Substitutions in a minibinder against a ricin B-type lectin domain

The binder covers a surface of loops and neighboring strands, where aromatic rings lie among small and polar residues. It belongs to the ricin B-type lectin domain of calcium up-regulated protein E from Dictyostelium discoideum.

Target sequence: KPKYSFAAKSLFKGSNNITPYYLSTSNTFQCVASESIQTWLLSDDGHIFTSSGNFVLDVSSGGYFVELVQLNSNSKTQIWTIDTTNNKIQNQGNGKYLDIDNLNIYVAPLNGNATQQWTTF

The 90-residue starting binder: MYLLITIELKNLKDVNDVIKAIEKEKKKEKNKDLDIKIAEVKGKIIKVVVYTDKLSEKEAFEQFSKFRDAIFPFVLGKGILKFKLMNPEN

Modelled complex:
């Protein structure tokens, strides 16, 4: 299946109130909001892969934490919708939205905050 | 294998409230097979160690992840939760 390289830029700004946060990784299994840009690979079926292609974005069993795991084609929490009209990234498995809290990457119900506003490019 | 959770809070005022929430969570029946210890409190930093001698590695990883997820809401709005999966052979 085709994959498309992209970066996700938050409307939420970093500590200098100018530099945006990006969706990034901090280790093999954890995401982080970072002022340093990182690219990801989006597949046609809605999987978001690390740039290596080895891991995908998922939501943990508790329903909040965003983590990096092996692809499981049976998992609906590994499928995301990138909504470029509303600048949201939504998890198909639980309906929650990619969000930032302090530098934590997690998912939350729709709330209208800048921390849920993502542009992809 | 054990899980090291590091919580870095923005304000000292939140430290005791987060500690109390962790202590309450660790006593729940669902965590009965885990040994959960607040290993260090230094300023705004709380370190929690989660291990077990009662579960297979696969079962342990799942329960460690569920505990991490259960305490994450107490950190929201207050700081950063980081974690590492540690191998005692190292």
């Amino acid at each position: 299946k085709p994959k498309y390289s992209f970066a996700a830029k938050s409307l939420f700004k970093g500590s200098n109130n100018i530099t945006p946060y990006y969706l990034s990784t901090s280790n093999t299994f954890q995401c982080v909001a970072s002022e340093s840009i990182q690219t990801w690979l989006l597949s046609d079926d809605g999987h978001i892969f690390t740039s290596s292609g080895n891991f995908v974005l998922d939501v943990s069993s508790g329903g909040y934490f965003v983590e990096l795991v092996q692809l499981n084609s049976n998992s609906k929490t590994q499928i995301w919708t990138i909504d470029t009209t509303n600048n949201k990234i939504q998890n198909q498995g639980n309906g929650k939205y990619l969000d930032i809290d302090n530098l934590n990457i997690y998912v939350a119900p729709l709330n209208g905050n800048a921390t849920q506003q993502w542009t992809t490019f | 294998m054990y899980l090291l959770i590091t919580i870095e809070l923005k304000n000292l005022k939140d430290v005791n409230d987060v500690i109390k929430a962790i202590e309450k969570e660790k006593k729940k029946e669902k965590n009965k097979d885990l040994d959960i210890k607040i290993a260090e409190v230094k300023g705004k930093i709380i370190k929690v160690v989660v291990y077990t001698d009662k579960l297979s590695e696969k079962e342990a990883f799942e329960q460690f992840s569920k505990f991490r997820d259960a305490i994450f809401p107490f950190v929201l709005g207050k700081g950063i939760l980081k974690f590492k999966l540690m191998n005692p052979e190292n």

The binder meets this surface mainly through helix 2, strand 4 and the loop between them. Residues below are the binder's unless assigned to the target. Every structure and change in binding here is computed rather than measured.

What does K66H, in helix 2, do to the starting design?

Result: Predicted binding is about the same. Lysine and histidine both only graze target S61, which suggests that this side chain contributes little. The start remains the running best.

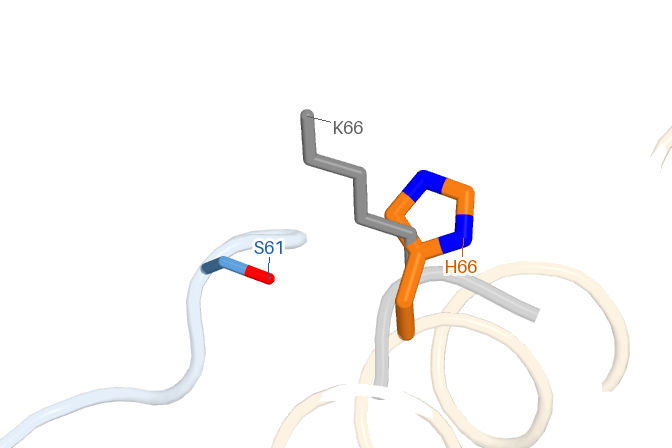
K66H beside target S61, with the old side chain gray, the new one orange and the target blue. In every panel, a dashed line is a polar contact in that particular model; the discussion ignores those that don't recur across predictions.

How does R68L+G79S, in helix 2 and strand 4, compare?

Result: It comes out behind in the prediction, with no reliable bound structure. Leucine cannot keep the salt bridge from R68 to target E67, and serine adds bulk where the G79 backbone hydrogen-bonds to target N104. Either could be responsible.

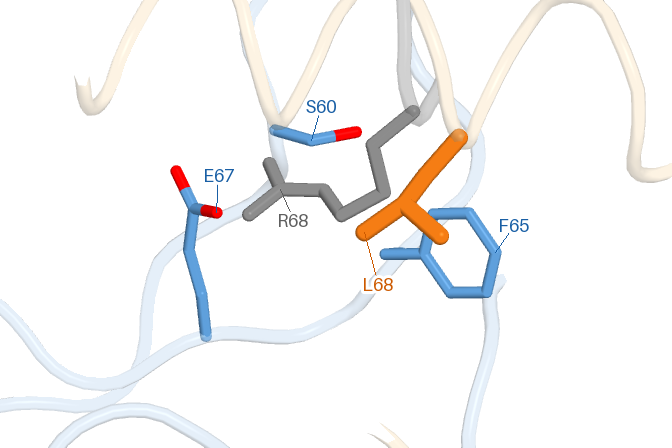
R68L with target S60, F65 and E67.

What about D69Q+L76N, in helix 2 and the following loop?

Result: Predicted binding is much weaker, and the binder's placement is uncertain. D69 hydrogen-bonds to target S60 and the target G62 backbone, while L76 rests against target D101 and Y106. Glutamine may be too long for the first role, and asparagine too polar for the second.

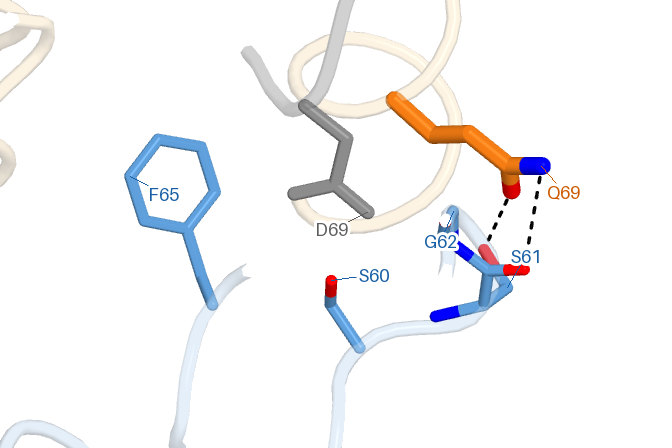
D69Q with target S60, S61, G62 and F65.

What follows from D69L+F83N, in helix 2 and strand 4?

Result: By the model, this design is far less likely to bind, and no dependable complex emerges. Leucine lacks the hydrogen-bonding group of D69, and asparagine removes the ring that F83 lays against target Q30 and F65.

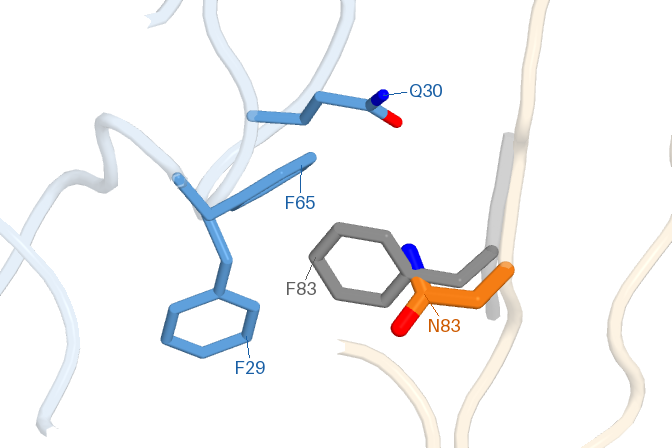
F83N, overlaid on the earlier design's pose, with target F29, Q30 and F65.

How does helix 2 respond to K66E+F72V?

Result: The pair is computed to be unfavorable. F72 spans target Y64, F65, N104 and Y106, whereas valine reaches only target Y64 and F65. The binder shifts, and P73 and L76 lose their packing. Position 66 stays peripheral, so the missing ring is the likelier cause.

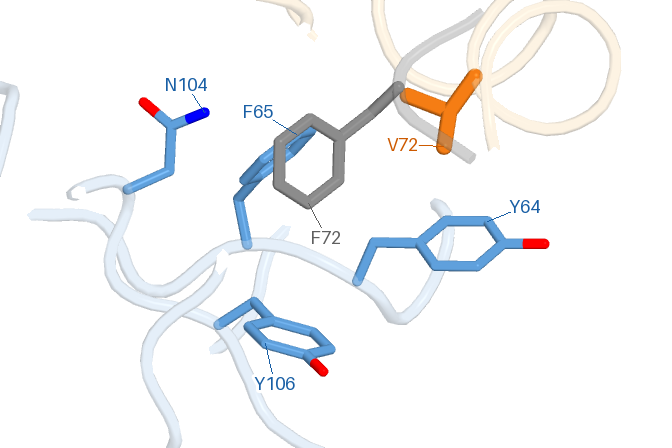
F72V with target Y64, F65, N104 and Y106.

And how does strand 4 respond to L81I+F83S?

Result: Predicted binding is much stronger, and this design becomes the running best. I81 keeps the backbone hydrogen bonds to target Q30 and N104 and adds packing against target F65. S83 hydrogen-bonds to target Q30 through its side chain and to target N27 and Q30 through its backbone. L3, S65 and S83 now touch target F29. A small polar residue may let the strand settle closer, though neither substitution is tested alone.

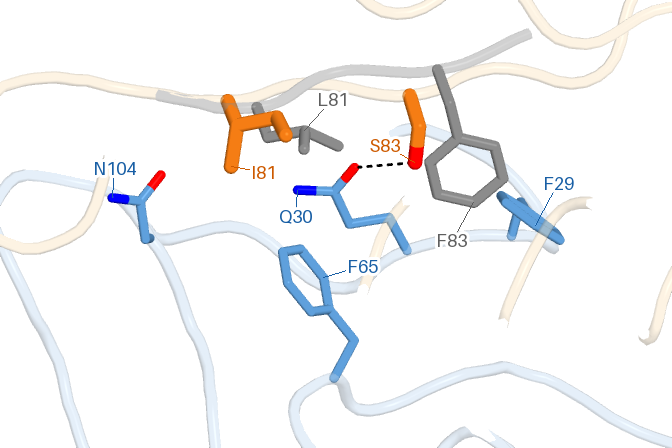
L81I+F83S with target F29, Q30, F65 and N104.

Where does F64L+I81T+K84W, across helix 2 and strand 4, stand?

Result: It falls far behind in the prediction, without a trustworthy pose. F64 and K84 only brush target F29 and N27, respectively. Threonine brings a hydroxyl to the nonpolar contact between I81 and target F65, one plausible cost.

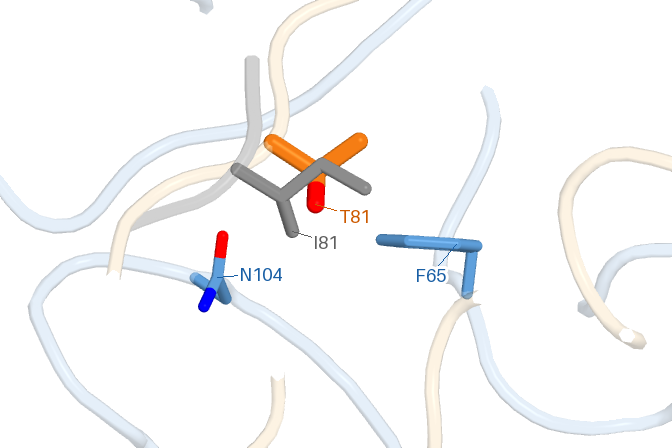
I81T with target F65 and N104.

What happens with S65M+G79S, in the same helix and strand?

Result: The pair is computed to be strongly unfavorable. Methionine gives up the packing of S65 against target F29 and its hydrogen bond to target E67, and L3 also leaves target F29. S79 keeps its backbone bond to target N104 and adds one to target N102, so the visible losses point toward position 65.

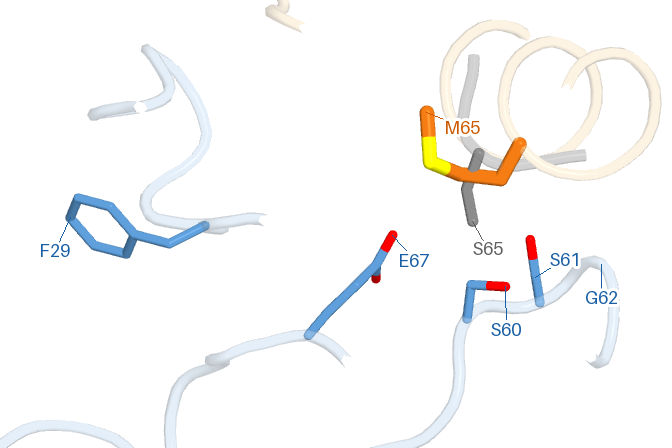
S65M with target F29, S60, S61, G62 and E67.

What of L3V+F72I+I80G, spread over strand 1, helix 2 and strand 4?

Result: Binding is far less likely, by the model, which cannot place the binder with confidence. Each side chain shrinks, probably weakening packing: L3 against target F29, F72 against the target's aromatic cluster, and I80 against target L103.

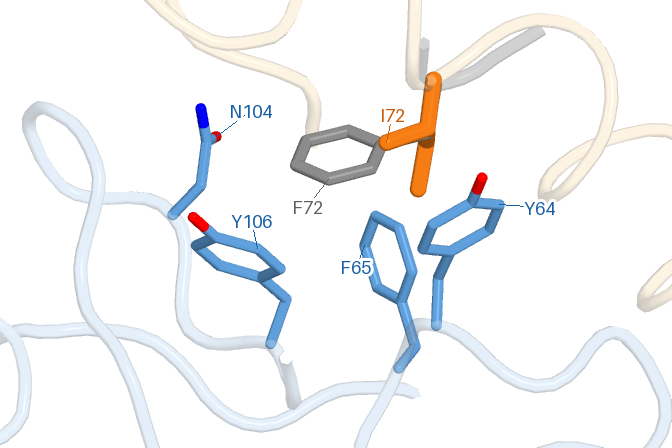
F72I, overlaid on the earlier design's pose, with target Y64, F65, N104 and Y106.

How does F61W+I80A, in helix 2 and strand 4, fare?

Result: Predicted binding is much weaker. F61 lies against target F29 and E67, but the bulkier tryptophan only skims the latter. Alanine touches target N102 instead of target L103. L3, S65 and R68 also lose interactions with target F29, suggesting that this side of the interface loosens.

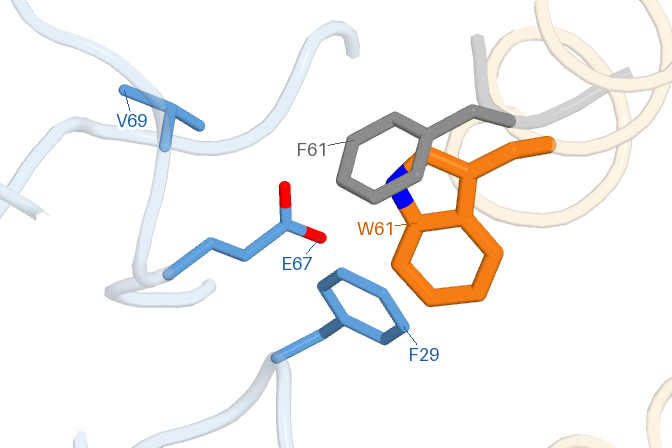
F61W with target F29, E67 and V69.

What does F61K+F64Y+I81L do in those same regions?

Result: It comes out ahead in the prediction and becomes the running best. K61 stays against target F29, and Y64 now packs there too. E62 meets target S61, and S65 hydrogen-bonds to the backbone of target S61 and G62. Restored L81 makes the same contacts as isoleucine, hinting that the gain lies in the helix.

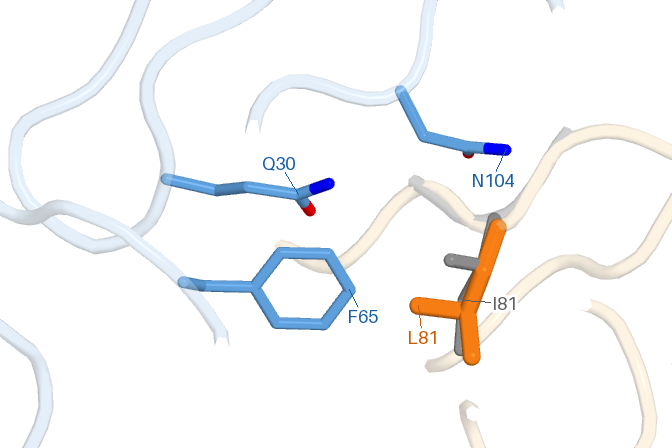
I81L with target Q30, F65 and N104.

What comes of E62K+S83F+E89L, in helix 2, strand 4 and the tail?

Result: The combination is computed to be very unfavorable. K62 still meets target S61, and position 89 has no lasting contact either way. F83 packs against target F29, Q30, F65 and E67 but forfeits serine's side-chain hydrogen bond, while L3 and K61 lose target F29. The ring may win its contacts at the expense of others.

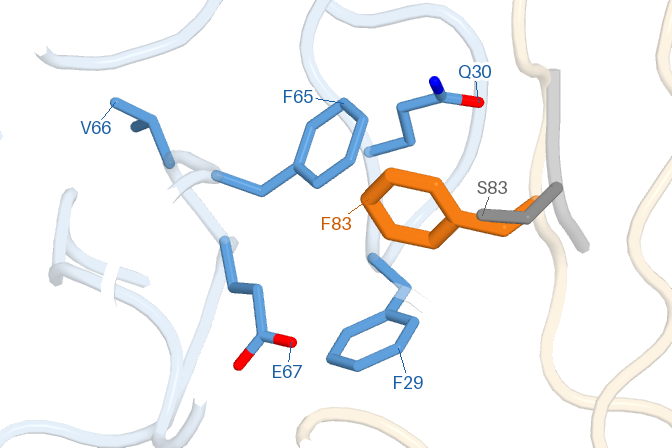
S83F with target F29, Q30, F65 and E67.

How about L3Y+S65N+L81V, in strand 1, helix 2 and strand 4?

Result: This design lands far behind in the prediction. Y3 loses target F29, as do K61 and R68, and N65 drops serine's bonds to the backbone of target S61 and G62. V81 preserves leucine's contacts, so the enlarged residues seem more to blame.

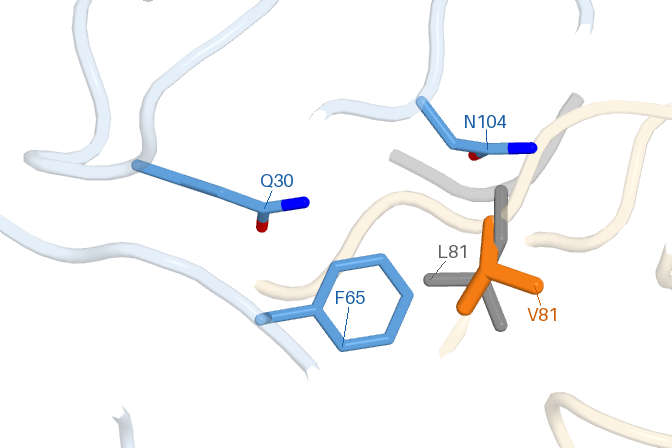
L81V with target Q30, F65 and N104.

What is the effect of L76F+L81P+L85A, in strand 4 and the preceding loop?

Result: The model finds binding much less likely and settles on no clear arrangement. Proline lacks an amide hydrogen, which probably disrupts the backbone pairing of position 81 with target Q30 and N104. Alanine shortens a side chain that meets target F29, and phenylalanine may crowd target D101 and Y106.

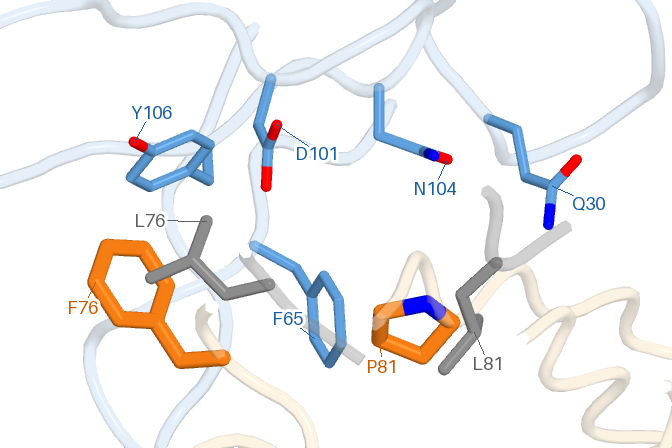
L76F+L81P with target Q30, F65, D101, N104 and Y106.

Where does F72R+L81T, in helix 2 and strand 4, lead?

Result: Predicted binding is far weaker, with the pose left in doubt. F72 and L81 both press against target F65, and charged or polar replacements presumably suit that ring poorly.

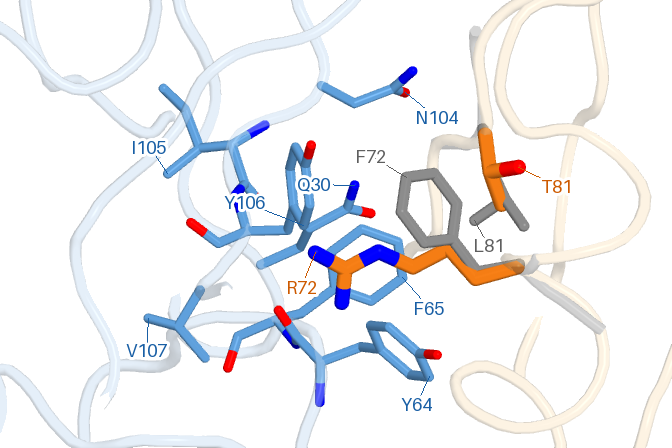
F72R+L81T, overlaid on the earlier design's pose, with target Q30, Y64, F65, N104 and Y106.

What does R68K, in helix 2, do on its own?

Result: It is computed to be strongly unfavorable. Arginine lies against target F29 and F65 and hydrogen-bonds to the target F29 backbone. Lysine keeps target F65 but trades target F29 for a salt bridge to target E67, and K61, E62 and S65 lose contacts. Arginine's flat, hydrogen-bonding head appears to matter beyond its charge.

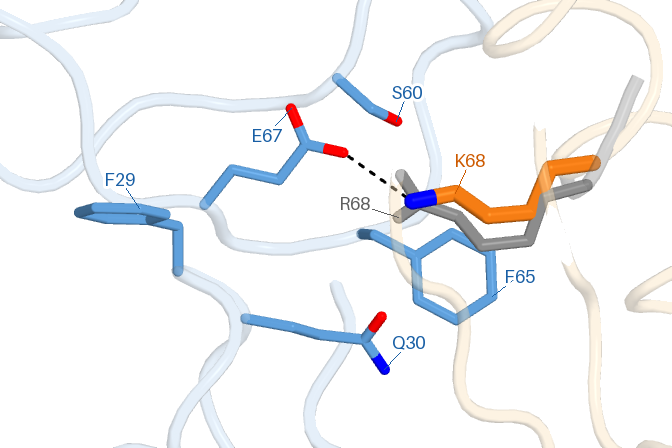
R68K with target F29, Q30, S60, F65 and E67.

And R68I+F72M, in the same helix?

Result: Predicted binding is weaker. Isoleucine retains packing against target F29 and F65 but cannot make arginine's hydrogen bond. Methionine reaches target Y64, F65 and Y106 but misses target N104, and S65 loses its bonds to the target backbone. The surviving nonpolar packing may limit the cost.

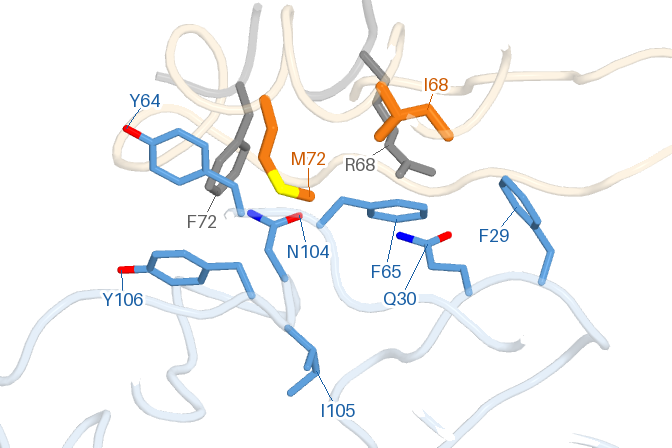
R68I+F72M with target F29, Y64, F65, N104 and Y106.

What does I80V change in strand 4?

Result: By the model, this design is more likely to bind, and it becomes the running best. Valine keeps the branched shape that suits a strand and still meets target L103, while losing target N102. The contacts do not explain the gain.

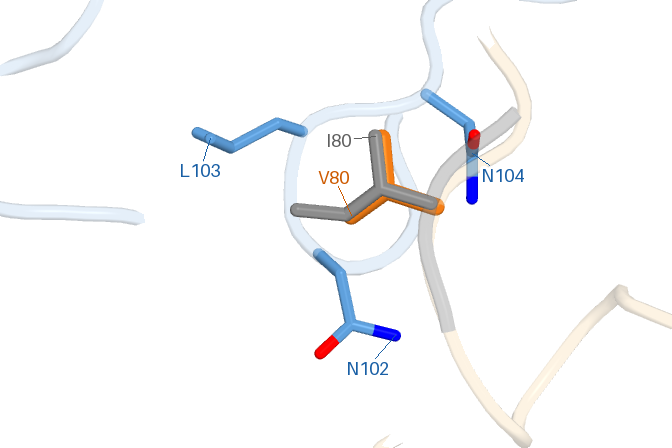
I80V with target N102, L103 and N104.

The best design overall carries F61K+F64Y+I80V+F83S. Its interface is confidently modelled, and its predicted binding is much stronger than that of the start.

Final sequence: MYLLITIELKNLKDVNDVIKAIEKEKKKEKNKDLDIKIAEVKGKIIKVVVYTDKLSEKEAKEQYSKFRDAIFPFVLGKGVLKSKLMNPEN

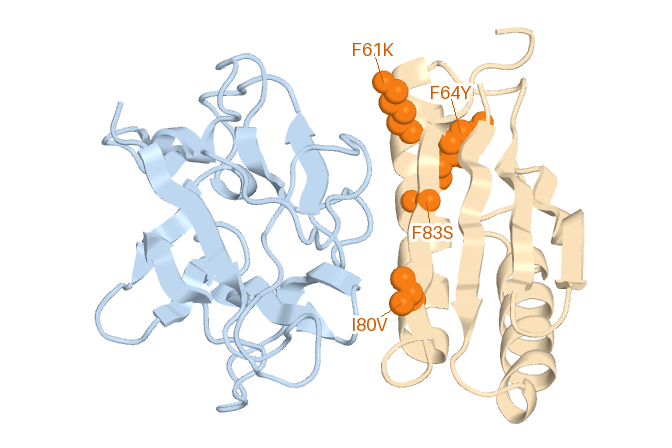
The final complex, target pale blue and binder pale orange, with side chains that differ from the start as orange spheres.

What, then, does this target want? The predictions favor nonpolar cover for its rings: F72 across target Y64, F65 and Y106, L76 beside target Y106, leucine or isoleucine at 81 against target F65, and L3, K61, Y64 and L85 around target F29. They also favor closely fitted hydrogen bonds: arginine at 68 to the target F29 backbone, short polar S65 and D69 against the target loop that includes S60, and serine at 83 to target Q30. The backbone at 77, 79, 81 and 83 supplies further bonds, with valine preferred at 80 beside target L103.

The predictions disfavor lysine at 68. With less certainty, because these substitutions come in combinations, they also disfavor replacing F72 or D69, enlarging 65 or 83, trimming 80 to alanine or glycine, and placing threonine or proline at 81.